# Mutating a nanobody against a Pseudomonas MarR-family regulator

The target was a MarR-family transcriptional regulator from Pseudomonas: MEAFFFGYQAFTAKADEMLERRGLSRVHQRIVFFIGRYPDLSVKELLDRLGVSKQALNMPLRQLTEMGLVQGVASPTDKRKRLLCLTPDGTSLEESLRREQVKLLQKAFAQAGEAAVDGWMAVNRALGDSRQA

The starting nanobody, numbered sequentially rather than by an antibody scheme, was: QVQLQESGGGLVQAGGSLRLSCAAAGRTSGIYFMGWFRQAPGKEREFVGTMNWISGTLYYADSVKGRFIISRDNAKNTVYLQMNSLKPEDTAVYYCAATGLLKKGPEPEEYWGQGTQVTVSS

Every structure and binding effect here was predicted by computer, and none was measured in a laboratory.

## 1. F33Y+M34L

We began in the binder's CDR1, where the F33Y+M34L mutant was predicted to gain affinity. F33 had rested against the target's D40, V73 and P76. Tyrosine kept that packing and added a hydrogen bond to D40, whose carboxylate suits a hydroxyl donor. Position 34 made no stable contact either way, so the hydroxyl was the likelier explanation, though it was not tested alone. This mutant became the parent sequence.

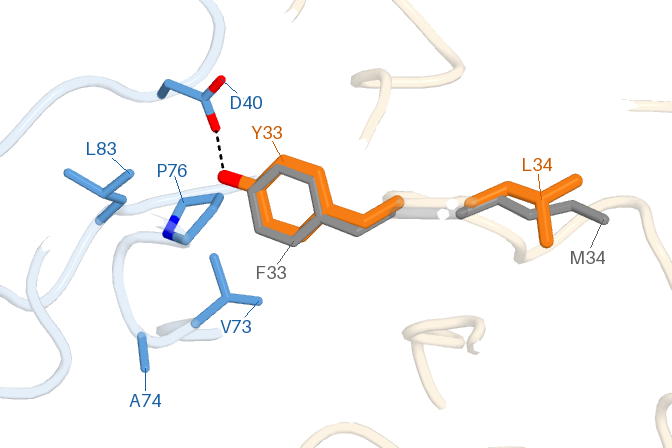
F33Y+M34L near the target's D40, V73 and P76, with old side chains gray, new ones orange and target residues blue. Each close-up shows one of several predicted models, with close polar atoms joined by dashes; the discussion ignores those that don't recur across predictions.

## 2. Y32M+Y59H

With Y32M+Y59H, the binder was expected to bind far less tightly. Both tyrosines had hydrogen-bonded to the target's D40, with Y32 also lying against its V73 and C85, and Y59, in CDR2, against its P76 and T77. The mutant could not be placed reliably. Methionine has no hydroxyl and histidine has a shorter reach, so either could have been responsible.

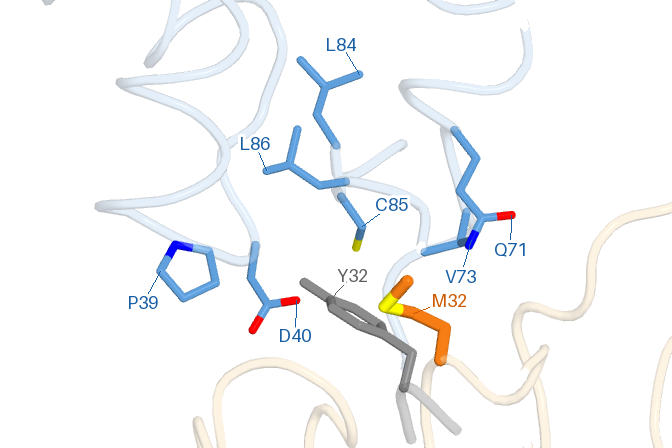
Y32M near the target's D40, V73 and C85.

## 3. S55T+L102V

With S55T+L102V, the modelled binder held the target about as firmly. In CDR2, threonine sat against the target's P39 as serine had. In CDR3, valine kept the backbone hydrogen bond to the target's Q71, although the binder's E107 lost its own. These conservative swaps preserved each residue's role, and the parent sequence stayed.

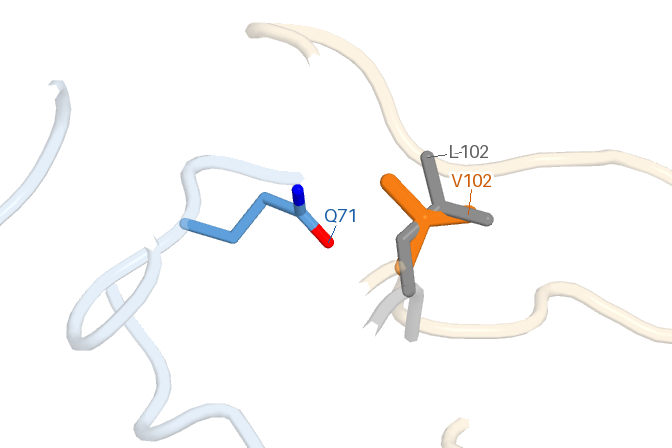
L102V beside the target's Q71.

## 4. Y32L+L101K

In this binder, Y32L+L101K sharply reduced predicted binding, and no dependable pose emerged. Leucine could not supply Y32's hydrogen bonds to the target's D40. Meanwhile, lysine put a charge where L101 had nestled against the target's Q71, C85 and T87, an uncharged patch that probably preferred a hydrophobic partner.

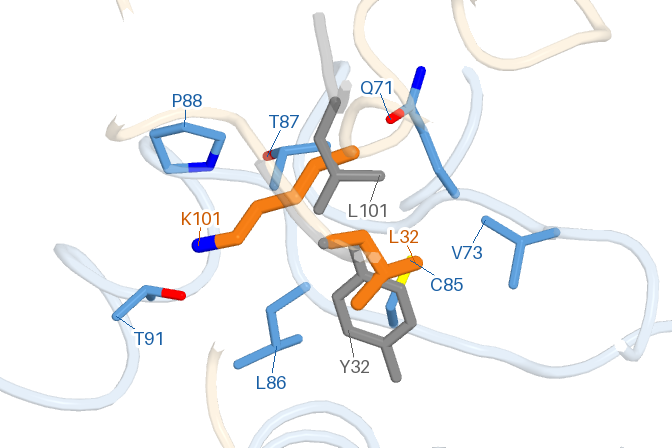
Y32L+L101K laid onto the parent's pose, near the target's Q71, V73, C85 and T87.

## 5. K103G+P108G

The K103G+P108G mutant was predicted to gain affinity. These CDR3 residues had leaned on the target's D89 and V73, respectively. Now G103 made a backbone hydrogen bond to the target's Q71, and G108 paired backbone to backbone with its G72. The binder's P106 also bonded to the target's G72 and R82, and T99 settled against its V73, while Y32 lost some packing on D40.

Why might smaller residues have helped? Glycine allows unusual backbone angles and, unlike proline, has an amide hydrogen to donate, so the pair may have let CDR3 fit along the target's strand. Both mutations joined the parent sequence.

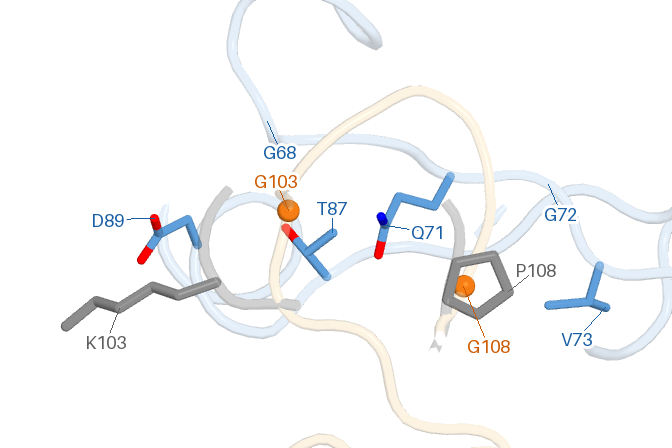
K103G+P108G near the target's Q71, G72, V73 and D89.

## 6. Y32D+G108F

With Y32D+G108F, the binder was expected to bind much less tightly, and its placement became uncertain. Aspartate replaced a hydrogen-bond donor to the target's D40 with a like charge, inviting repulsion. Phenylalanine may also have crowded the backbone pairing between position 108 and the target's G72.

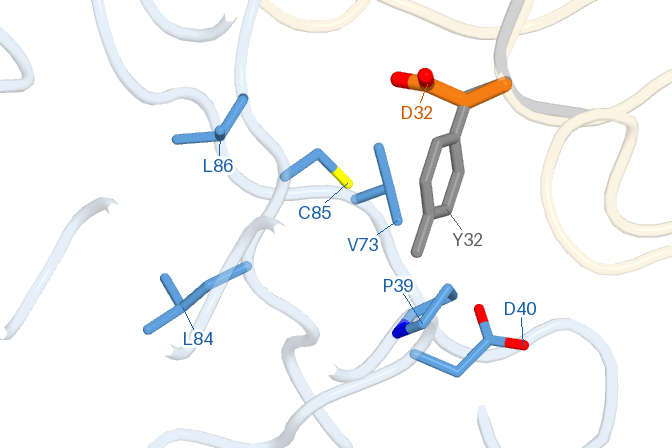
Y32D laid onto the parent's pose, near the target's D40, V73 and C85.

## 7. S29R+N52T

With S29R+N52T, the binder held the target far less firmly in the prediction, which gave no trustworthy pose. S29 had only grazed the target's P88, whereas N52, in CDR2, had hydrogen-bonded to its D40. Threonine may have been too short to keep that bond, though the bulky arginine could also have interfered.

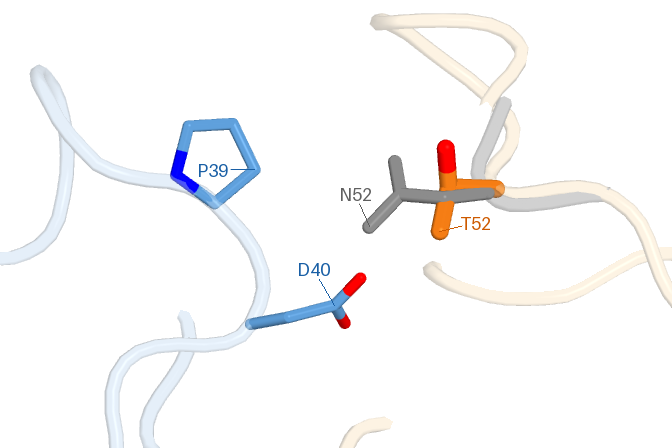
N52T laid onto the parent's pose, beside the target's P39 and D40.

## 8. Y32L+L102G

In this binder, Y32L+L102G greatly reduced computed binding. Here we had a pose to inspect. L32 still packed against the target's V73 and C85, but the hydrogen bonds to D40 and its backbone were gone, suggesting that hydrophobic contact alone was insufficient. G102 kept its backbone bond to the target's Q71, yet may have loosened CDR3, since P106 lost its bond to the target's R82 and E107 its packing on G72.

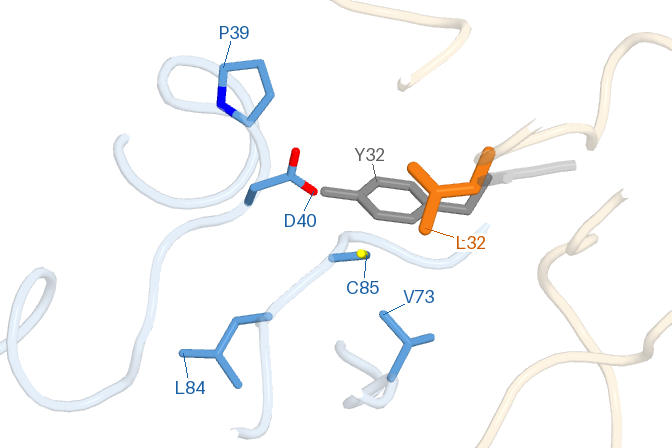
Y32L near the target's D40, V73 and C85.

## 9. Y33F+L101Q

The Y33F+L101Q mutant was predicted to lose much of its affinity, and it found no convincing pose. Phenylalanine removed the hydroxyl bonded to the target's D40, while glutamine made leucine's contact with the target's C85 and T87 polar. The starting binder had docked with F33, which cast some suspicion on the glutamine.

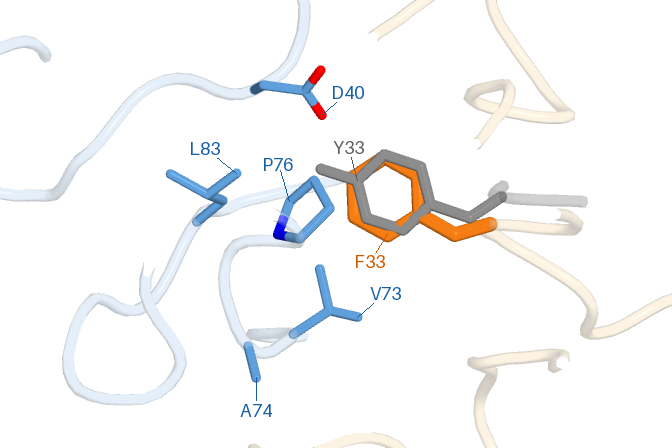
Y33F near the target's D40, V73 and P76.

## 10. G103E+K104N

With G103E+K104N, the binder was expected to bind far less tightly. Position 104 only brushed the target's Q71 before and after, but E103 lost glycine's backbone bond to that residue. The binder's E107 and P106 also lost backbone bonds to the target's Q71 and R82, and L101 left its T87. A side chain at 103 may have disturbed the whole loop.

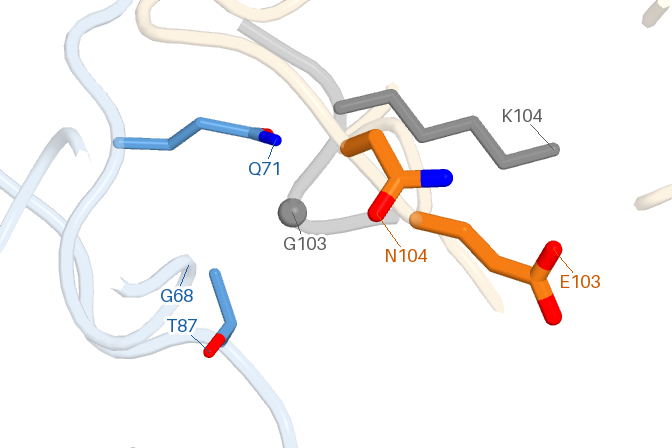
G103E+K104N near the target's G68, Q71 and T87.

## 11. E107S+G108K

With E107S+G108K, the modelled binder held the target much less firmly. E107 had formed a salt bridge with the target's R82 and a backbone bond to its Q71, while G108 had paired with its G72. Neither replacement kept a lasting contact, and the binder's G103 and G105 also let go of Q71. Losing an acid and adding a base probably suited this arginine-bearing surface poorly.

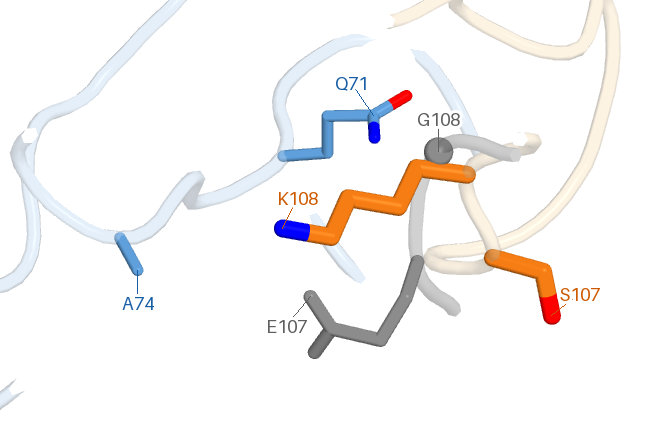
E107S+G108K near the target's Q71 and A74, with the old binder laid onto the new pose.

## 12. T99F+P106Y

In this binder, T99F+P106Y severely reduced predicted binding and left the pose unresolved. T99 had fitted against the target's V73, and P106 had bonded through its backbone to the target's G72 and R82. The aromatic rings may have been too large, and removing proline may have relaxed a useful bend.

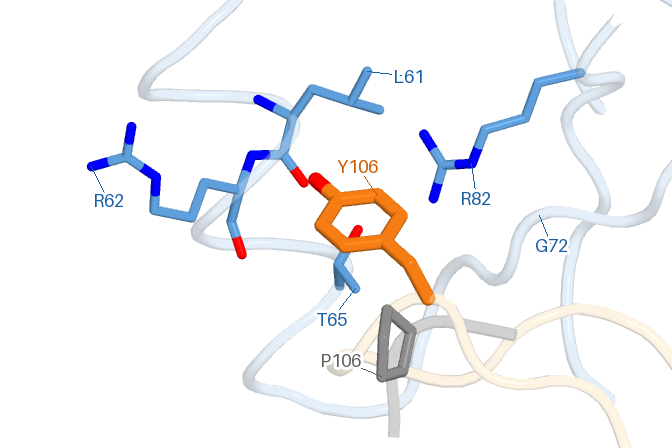
P106Y laid onto the parent's pose, near the target's T65, G72 and R82.

## 13. S29P+P106Q

The S29P+P106Q mutant was predicted to lose affinity. P29 gave up only a faint contact with the target's P88, but Q106 lost the backbone bonds to its G72 and R82. Glutamine has the same carbonyl as proline, so proline's contribution was plausibly to hold the backbone in position.

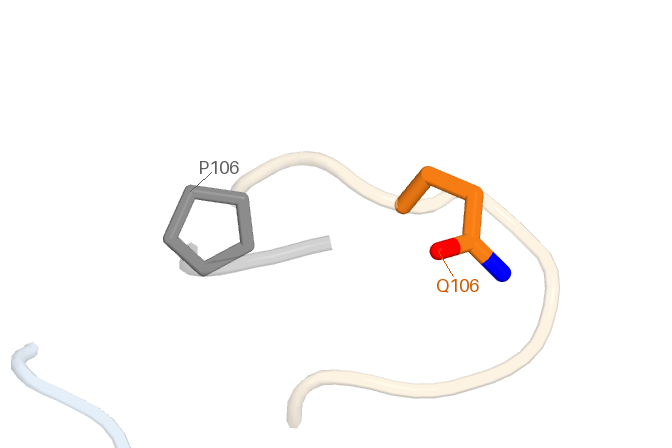
P106Q with the old binder laid onto the new pose and no target residue close enough to draw.

## 14. N52F+G103L

With N52F+G103L, the binder was expected to bind far less tightly, and no reliable complex was obtained. Phenylalanine could not replace asparagine's hydrogen bond to the target's D40. Leucine added bulk where glycine's backbone had met the target's Q71. Either could have unsettled the interface.

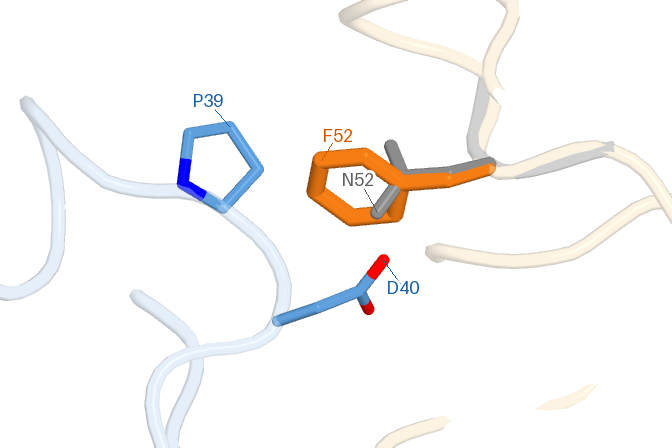
N52F laid onto the parent's pose, beside the target's P39 and D40.

## 15. Y33F+G103R

With Y33F+G103R, the binder held the target less firmly in the model. F33 packed against the target's D40, P76 and L83, but without the hydrogen bond. R103 lost the backbone bond to the target's Q71 and merely skimmed its G68, while the binder's P106 and L101 lost their contacts with the target's R82 and T87. Those losses echoed mutant 10, again suggesting that position 103 favored glycine.

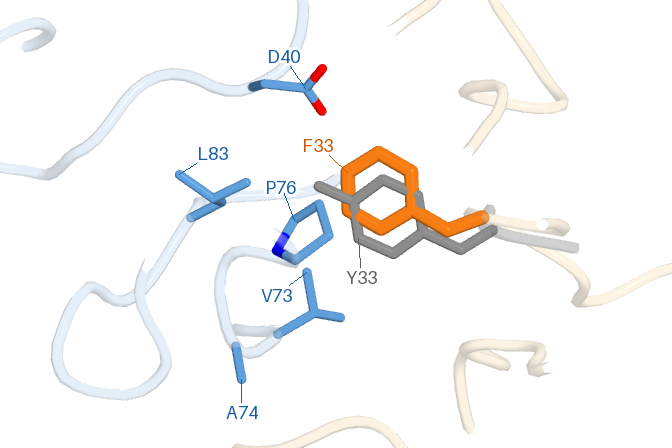
Y33F near the target's D40, P76 and L83.

## 16. G30S+G100A

In this binder, G30S+G100A boosted predicted binding. Before and after, position 30 made only glancing contact with the target's P88, as did position 100 with its Q71, so the contacts did not explain the gain. Replacing these glycines may have steadied CDR1 and CDR3. Both mutations were kept.

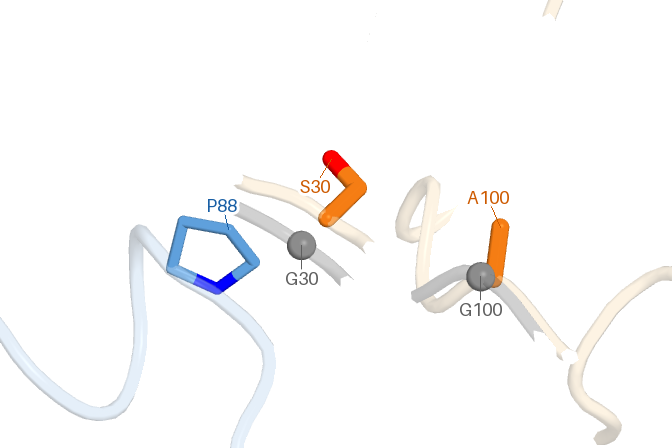
G30S+G100A, with the target's P88 drawn.

## What the target wanted

The best design carried G30S+F33Y+M34L+G100A+K103G+P108G, and was predicted to bind far better than the starting nanobody, with a confidently modelled interface.

Its sequence was: QVQLQESGGGLVQAGGSLRLSCAAAGRTSSIYYLGWFRQAPGKEREFVGTMNWISGTLYYADSVKGRFIISRDNAKNTVYLQMNSLKPEDTAVYYCAATALLGKGPEGEEYWGQGTQVTVSS

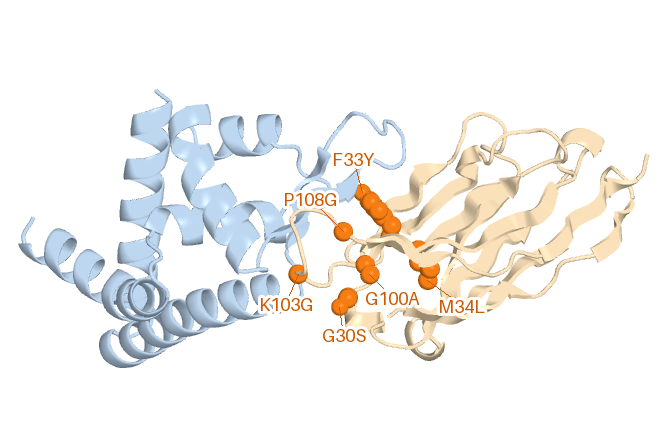
The whole final complex, with the target pale blue, the binder pale orange and side chains that differ from the start as orange spheres.

Because mutations came in pairs, our lessons about single positions remained inferences. First, the predictions favored surrounding the target's D40 with hydrogen-bond donors: the binder's Y32, Y33, N52 and Y59. The tyrosines did double duty, their rings also covering the target's V73, C85, P76 and T77. The binder's F47 and T50 added packing on P76, and either serine or threonine at 55 served against P39.

Second, they favored a CDR3 whose backbone could bond to the target's Q71 and G72. That meant glycine at 103 and 108, proline at 106, a compact residue at 99, hydrophobic L101 against the target's C85 and T87, and acidic E107 facing its R82.

The combinations to avoid, by these predictions, were those that stripped donors from around the target's D40 or set an acid beside it, made the binder's position 101 polar, removed P106 or E107, or put large side chains at 103 and 108.